# Design review: an antibody Fv against PA3808

A glutamate near the C-terminus of the target, the uncharacterized *Pseudomonas aeruginosa* protein PA3808, met both chains of the starting antibody. It lay on a largely helical surface of acidic and hydrophobic side chains. All structures and binding outcomes here were predictions, with no affinity measurements behind them.

Target: MSLKWTDVLEIAIQLDESKPEVDPRYVNFVDLRRWVVELPEFSDDPQRSGEKVLEAIQAAWIEERD

Starting design: VH: EVQLVESGGGLVQPGRSLRLSCTASGFTYEKNYTDWVRQAPGKGLEWVAEIFKYKDFSHTEYAESVKGRFTISRDDSKSIVYLQMNSLRTEDTALYYCTRTDIEINLSGPPYRFFVWGKGTTVTVSS VL: DIQMTQSPSSVSASVGDRVTITCRASQSISHRLNWYQQKPGKAPKLLIYKASKLASGVPSRFSGSGSGTDFTLTISSLQPEDFASYFCQQRRSYPRTFGGGTKVEME

Here is the predicted structure of the unmutated complex.
Amino acid sequence: MSLKWTDVLEIAIQLDESKPEVDPRYVNFVDLRRWVVELPEFSDDPQRSGEKVLEAIQAAWIEERD
Amino acid sequence: EVQLVESGGGLVQPGRSLRLSCTASGFTYEKNYTDWVRQAPGKGLEWVAEIFKYKDFSHTEYAESVKGRFTISRDDSKSIVYLQMNSLRTEDTALYYCTRTDIEINLSGPPYRFFVWGKGTTVTVSS
Amino acid sequence: DIQMTQSPSSVSASVGDRVTITCRASQSISHRLNWYQQKPGKAPKLLIYKASKLASGVPSRFSGSGSGTDFTLTISSLQPEDFASYFCQQRRSYPRTFGGGTKVEME
Repeated sequence: MSLKWTDVLEIAIQLDESKPEVDPRYVNFVDLRRWVVELPEFSDDPQRSGEKVLEAIQAAWIEERD
Repeated sequence: EVQLVESGGGLVQPGRSLRLSCTASGFTYEKNYTDWVRQAPGKGLEWVAEIFKYKDFSHTEYAESVKGRFTISRDDSKSIVYLQMNSLRTEDTALYYCTRTDIEINLSGPPYRFFVWGKGTTVTVSS
Repeated sequence: DIQMTQSPSSVSASVGDRVTITCRASQSISHRLNWYQQKPGKAPKLLIYKASKLASGVPSRFSGSGSGTDFTLTISSLQPEDFASYFCQQRRSYPRTFGGGTKVEME
């Protein structure tokens, strides 16, 4: 499995599963970007993360944790 | 709340195209999923495609059986989600539903969700 | 693809009976499972999302349980309007696969 920044729902699921202690409502985007890039199957350009995609990831993670 | 009405179905020959429309009315939230699900006569449910939206972000996914032939898209100004179906085959014959999940993200409380299905539109592909 | 195996394919039951339907996923989907009800000639209706959460307006006689690979839908006391087909669907990954369905019919 190969994760790109646009795989927002899959990224959110993997963050939710790997970081149960983190409250996604209060993540900062520096930490969020780093955690996405560190996902084992992440294989996209680390610099291609804009605020738009990070906001979508956060929103999807909030939905997943609910 | 949101209501969904599908249109655009019909009888076509194999190899032809159809465009289905899923028209939403009522409130829409910034975060939503719209899926196309089909049901062949006397058969179960088969997921076809999804468009996910959060604000200006969107992402599409397709069932393997329709990749390269079908395209899901949307026109937010008209509150319509389309399914463009090219190179239709007899096995695409089914009742096509659109279904939608709208989510209100709320930082001070739990998210609120709406779920809705349309009544479906029939696609028959026959020579 | 994650395959969803639903059982039984049909069940004959009477009003007042407790009915249990199961779904098994070919790999873990954690709690990312929906249950739908479909009556003949009508669109499906969502009953349960995230394995155990009741959708708005769904009677409390419906309940869902399970996580990982094994899931159940329970109707605690079957009512006349509950004779229908029931489908599970996983939403862990694409494609969003459905189970084969269970028809609950009058004995």

Numbering ran sequentially along each chain. Binder residues carry the label heavy or light, and all others belong to the target. Each trial was compared with the template, the best design at that point.

## 1. Heavy Y33W

Heavy Y33, in CDR-H1, rested against L9 and hydrogen-bonded to E63. Here tryptophan sharply lowered predicted binding. It kept L9 but lost E63, and heavy K31 lost its salt bridge to E63. The larger ring probably fitted poorly.

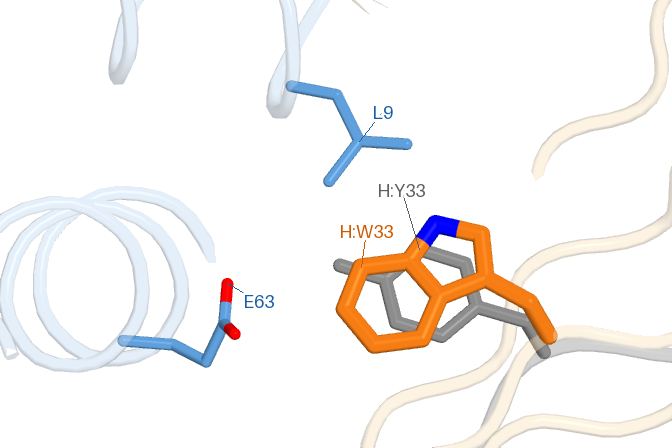
Heavy Y33W beside L9 and E63, with the old side chain gray, the new one orange and target residues blue. Only one of the repeated predictions is pictured each time, with dashes for its possible hydrogen bonds; the text follows the consensus of the predictions, so the two can differ.

## 2. Light R32Y

Light R32, in CDR-L1, touched I13 and formed salt bridges with E17 and E64. Incorporating tyrosine greatly reduced computed affinity. The ring lay against I13 and E64 but could not replace the salt bridges, suggesting that this acidic patch needed a positive charge.

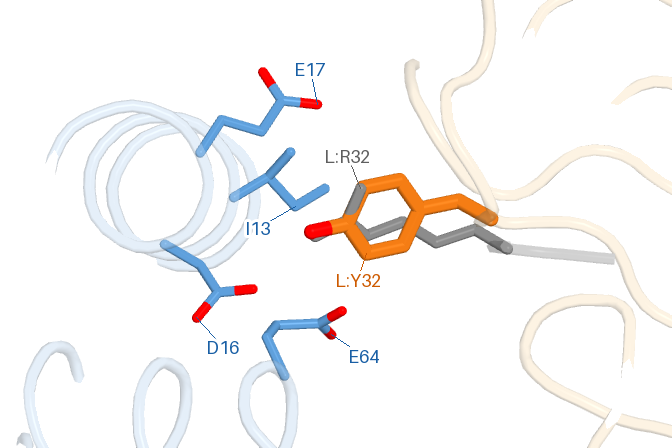
Light R32Y with I13, D16, E17 and E64.

## 3. Heavy D56W

Heavy D56, in CDR-H2, leaned on K52. With tryptophan, the binder was expected to bind less avidly. The indole still reached K52, so the cost may have come from removing a negative charge beside that lysine.

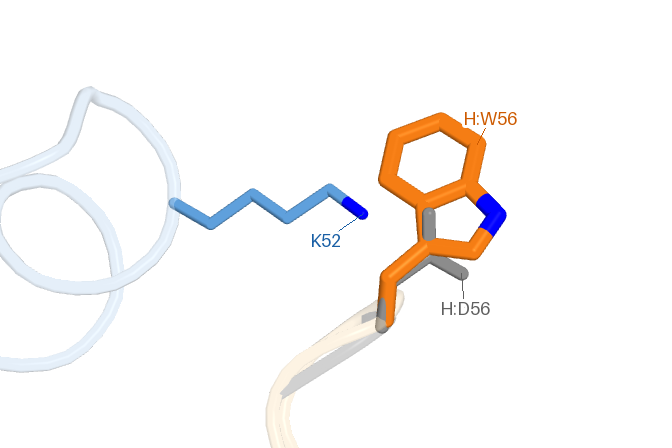
Heavy D56W next to K52.

## 4. Heavy Y54M + light K50N

Heavy Y54, in CDR-H2, covered E55, A56 and A59, while light K50, in CDR-L2, hydrogen-bonded to the backbone of E63, E64 and D66. When both mutations were present, the modelled hold loosened severely. No reliable pose emerged. Lysine suits the exposed carbonyls at a helix end, so its loss was a plausible cause, though neither mutation was isolated.

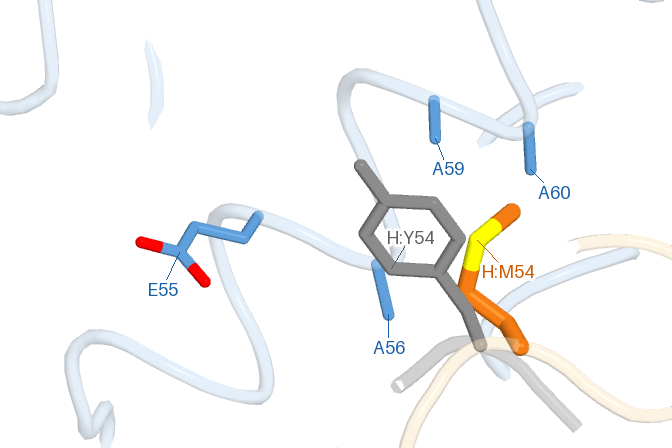
Heavy Y54M with E55, A56, A59 and A60.

## 5. Heavy I105Y + light K50M

Heavy I105, in CDR-H3, sat against I62, and light K50 held the target's C-terminal backbone. Here the pair steeply lowered predicted binding. The binder could not be placed with confidence. Methionine could not supply lysine's hydrogen bonds, but the bulky tyrosine may also have contributed.

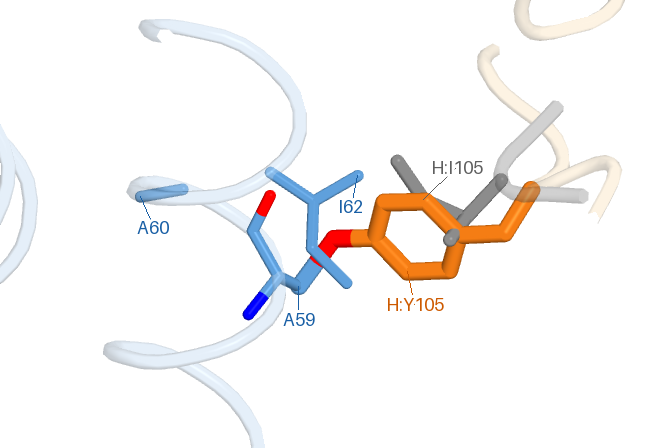
Heavy I105Y with A59, A60 and I62.

## 6. Heavy F57W

Heavy F57, in CDR-H2, nestled among T6, V8, V53 and A56. Incorporating tryptophan slightly reduced predicted affinity. It reached the same residues, and the contacts did not explain the small decline.

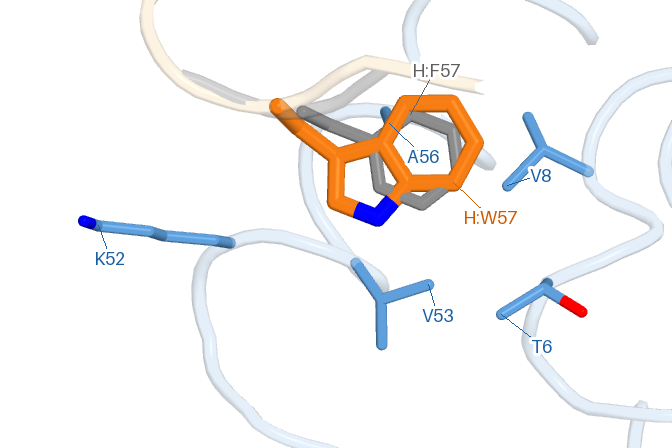
Heavy F57W among T6, V8, K52, V53 and A56.

## 7. Heavy F52S + heavy P110W

Heavy F52, in CDR-H2, pressed on L9, and heavy P110, in CDR-H3, grazed R25 and D66. With both replaced, the binder was expected to bind less avidly. Tryptophan spread over R25, I62, R65 and D66, but serine made no lasting contact and heavy Y33 slipped off L9. Uncovering that leucine may have outweighed the new packing.

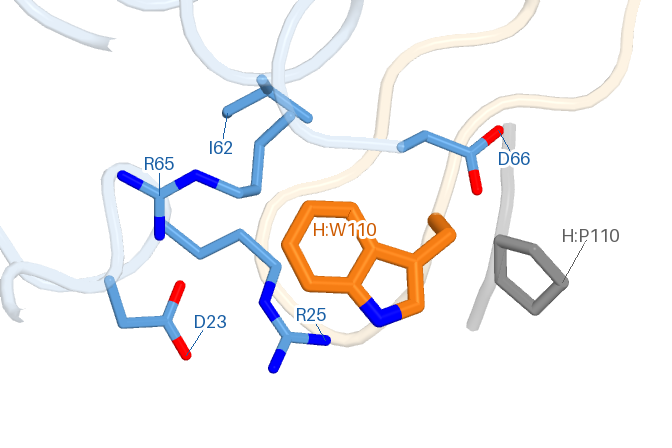
Heavy P110W with D23, R25, I62, R65 and D66.

## 8. Heavy Y33I + heavy N106P

Heavy Y33 engaged L9 and E63, while heavy N106, in CDR-H3, only brushed R25. With the pair in place, the predicted hold tightened, and this design became the template.

Isoleucine scarcely reached L9, but heavy P106 and heavy L107 made backbone hydrogen bonds to R25, and heavy H59 gained a hydrogen bond to D7. Proline restricts the backbone and may have shaped the loop for R25, although the credit could not be divided between the mutations.

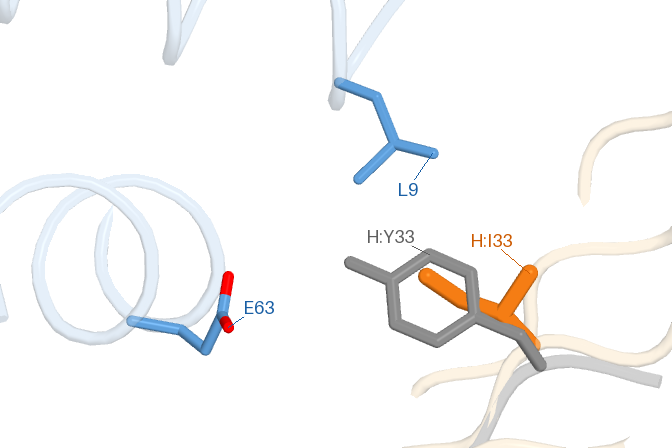
Heavy Y33I beside L9 and E63.

## 9. Heavy Y54H

Heavy Y54 lay across E55, A56 and A59. Here histidine slightly raised predicted binding and was carried forward. The smaller ring touched the same residues, leaving the gain unexplained.

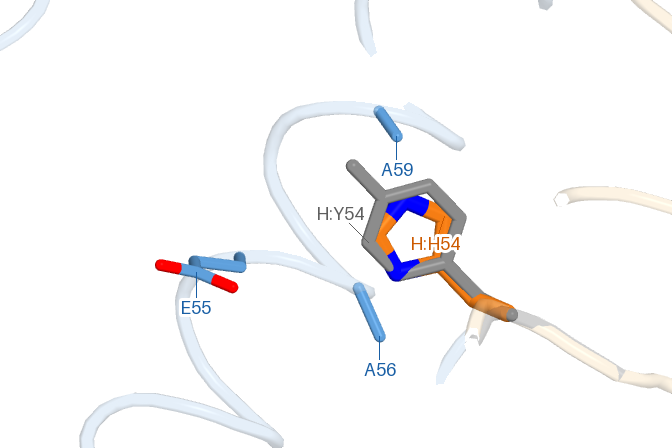
Heavy Y54H with E55, A56 and A59.

## 10. Heavy F52I + heavy H54Y

Heavy F52 now contacted V8 and L9, and heavy H54 met E55, A56 and A59. Incorporating both mutations reduced computed affinity. Tyrosine kept histidine's partners, whereas isoleucine had no stable contact, probably because it was too short to reach the hydrophobic patch well.

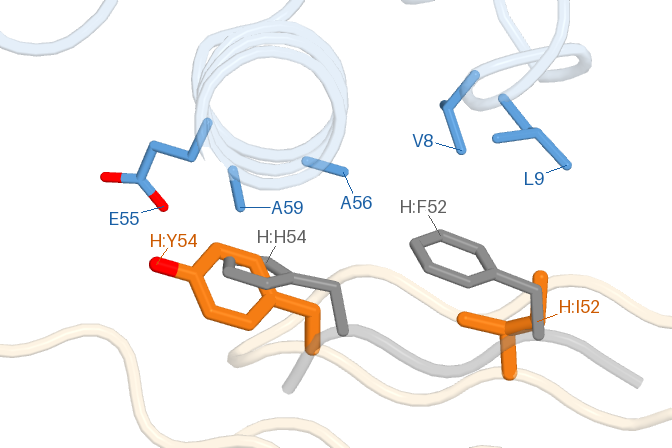
Heavy F52I + heavy H54Y with V8, L9, E55, A56 and A59.

## 11. Light R32T + light K50Y

Light R32 formed salt bridges with D16, E17 and E64, while light K50 paired with E63 and bound the C-terminal backbone. With these mutations, the binder was predicted to bind far less avidly. No dependable pose was found, likely because both positive charges had been removed opposite an acidic surface.

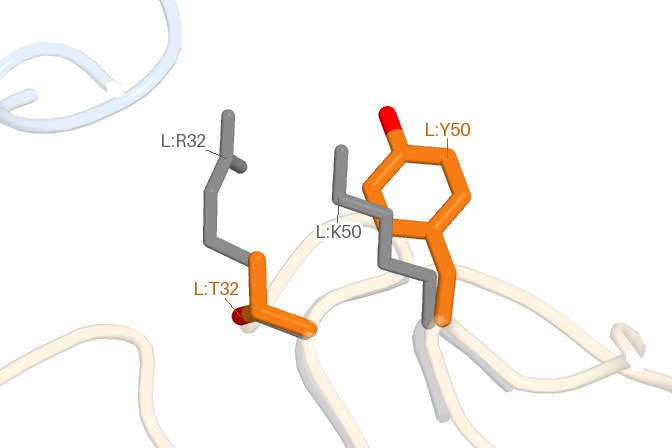
Light R32T + light K50Y, with the old binder laid onto the new pose and no target residue close enough to draw.

## 12. Heavy F57L + heavy L107W

Heavy F57 touched T6, V8, V53 and A56, and heavy L107, in CDR-H3, bound R25 through its backbone. Once both mutations were present, the modelled hold tightened slightly, and both entered the template.

Leucine retained only V53, and tryptophan preserved the backbone bond. Heavy I33 settled onto L9, while heavy H54 lost E55 and A59. These shifts did not clearly explain the gain or assign it to either mutation.

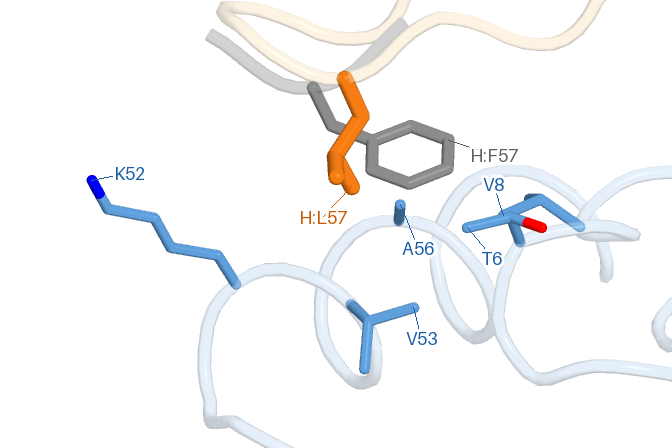
Heavy F57L among T6, V8, K52, V53 and A56.

## 13. Heavy K31V + heavy F52V

Heavy K31, in CDR-H1, skimmed A59, and heavy F52 covered V8 and L9. Here the valines lowered predicted binding. Heavy V31 found no steady partner, heavy V52 kept only L9, and heavy H59 lost its packing against T6 and D7. Thinner cover of the hydrophobic patch was a possible cause.

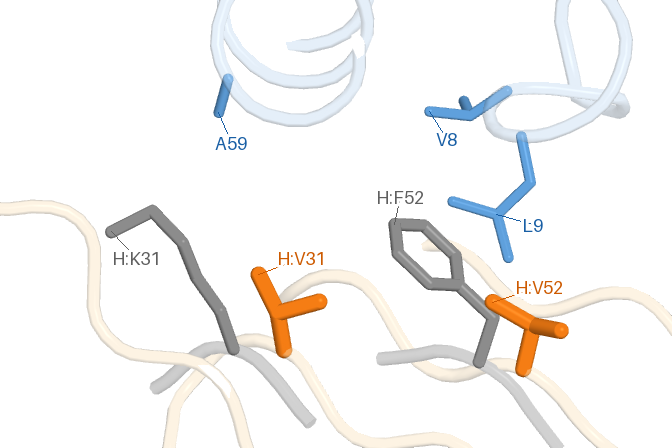
Heavy K31V + heavy F52V with V8, L9 and A59.

## 14. Heavy H54D + heavy P106W

Heavy H54 rested on A56, and the backbone of heavy P106 bound R25. Incorporating the pair greatly reduced predicted affinity. Both contacts survived, but heavy W107 lost its bond to R25. Aspartate may have been repelled by E55, or the loop may have relaxed without proline.

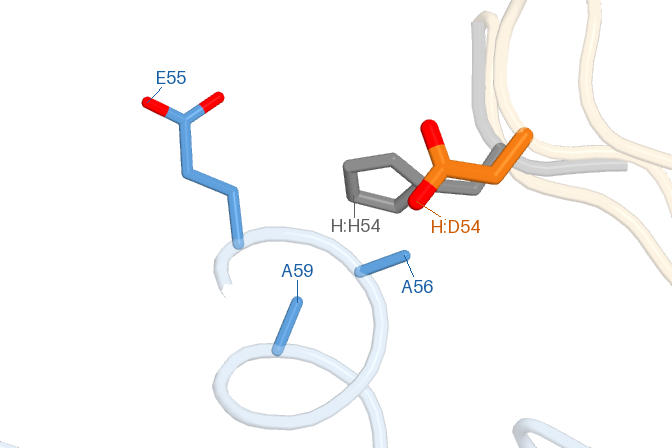
Heavy H54D with E55, A56 and A59.

## 15. Heavy H54Y

Heavy H54 touched only A56 in this template. With tyrosine restored, the binder was expected to bind about as before, and histidine stayed. Tyrosine regained E55 and A59 while some contacts elsewhere lapsed, suggesting that either ring served here.

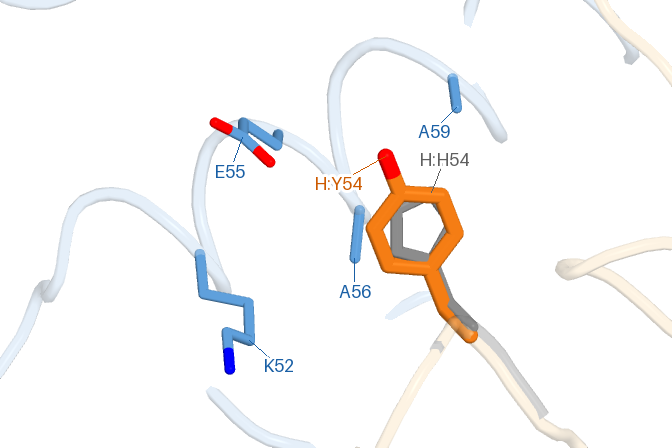
Heavy H54Y with K52, E55, A56 and A59.

## 16. Heavy F52I + heavy I105L

Heavy F52 lay on V8 and L9, and heavy I105 on A59 and I62. With both mutations in place, the computed hold loosened. Heavy L105 kept its partners, but heavy I52 missed V8, heavy I33 left L9, and heavy H59 lost its hydrogen bond to D7. The losses pointed tentatively to the missing phenyl ring.

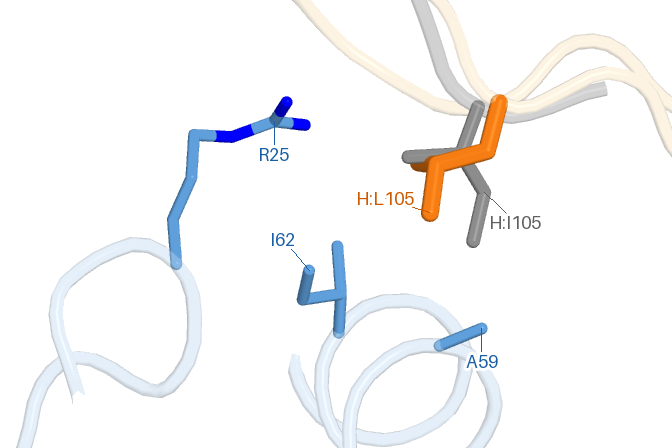
Heavy I105L with R25, A59 and I62.

## 17. Heavy F52L

Heavy F52, against V8 and L9, was this time mutated alone. Here leucine sharply lowered predicted binding. It made no persistent contact, heavy I33 lost L9, and heavy L57 lost V53. The phenyl ring apparently supported the neighboring packing in a way that hydrophobicity alone could not.

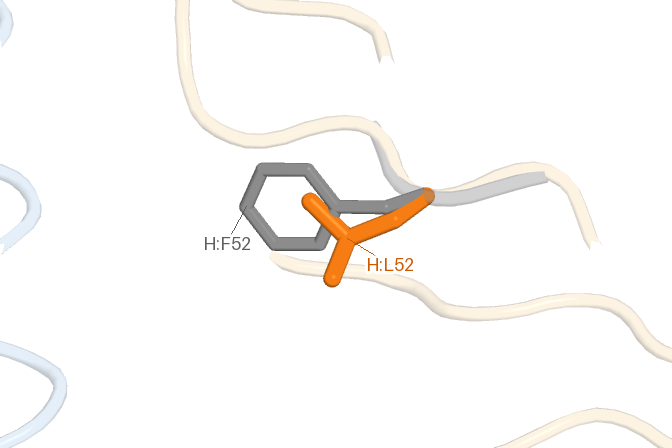
Heavy F52L, with the old binder laid onto the new pose and no target residue near enough to show.

## 18. Heavy D56V

Heavy D56 now made only glancing contact with K52. Incorporating valine slightly reduced modelled affinity. Valine did not engage the target steadily, and heavy H59 lost its packing on T6. As with tryptophan, a weak attraction to K52 may have been lost.

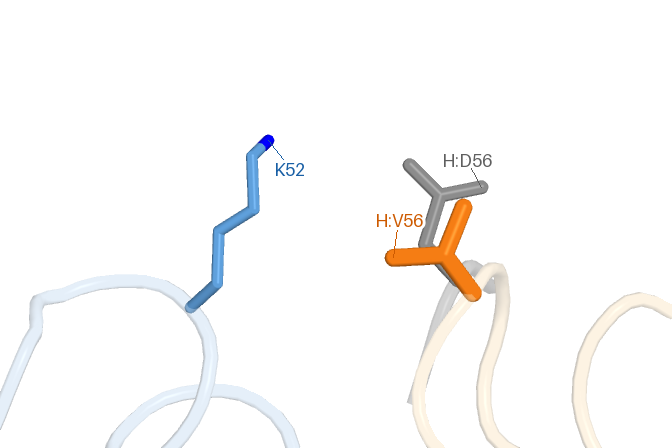
Heavy D56V next to K52.

## The resulting design

The best design came from trial 12 and carried heavy Y33I + Y54H + F57L + N106P + L107W, with the light chain unchanged. Its predicted binding was far better than that of the start, and its interface was modelled with confidence.

Final design: VH: EVQLVESGGGLVQPGRSLRLSCTASGFTYEKNITDWVRQAPGKGLEWVAEIFKHKDLSHTEYAESVKGRFTISRDDSKSIVYLQMNSLRTEDTALYYCTRTDIEIPWSGPPYRFFVWGKGTTVTVSS VL: DIQMTQSPSSVSASVGDRVTITCRASQSISHRLNWYQQKPGKAPKLLIYKASKLASGVPSRFSGSGSGTDFTLTISSLQPEDFASYFCQQRRSYPRTFGGGTKVEME

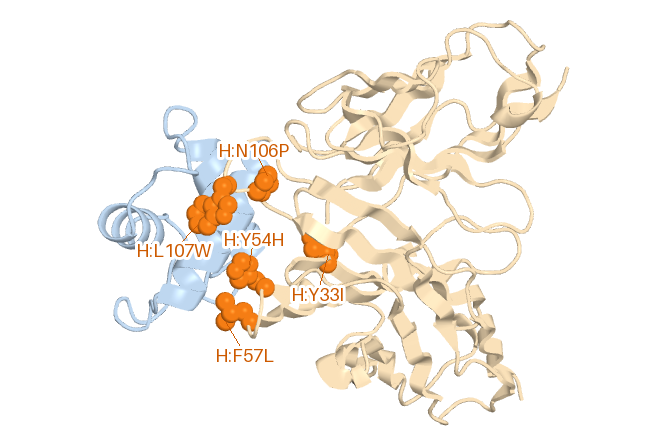
The final complex, with the target pale blue, the binder pale orange and side chains that differ from the start as orange spheres.

## What the target wanted

The predictions favored positive side chains opposite the acidic surface: light R32 against D16, E17 and E64, and light K50 against the C-terminal backbone, although the lysine was only ever mutated alongside another residue. Light R92 and heavy R113 supplied further salt bridges but went untested.

They also favored phenylalanine at heavy 52, over V8 and L9, and a CDR-H3 that offered its backbone to R25. Heavy P106 arrived with heavy I33, and heavy W107 with heavy L57, so each was supported only as part of a pair. Histidine or tyrosine suited heavy 54, and aspartate was preferred at heavy 56, near K52.

The predictions argued against neutralizing light R32 or light K50, shrinking heavy F52, placing tryptophan at heavy 33 or heavy 56, and combining aspartate at heavy 54 with tryptophan at heavy 106.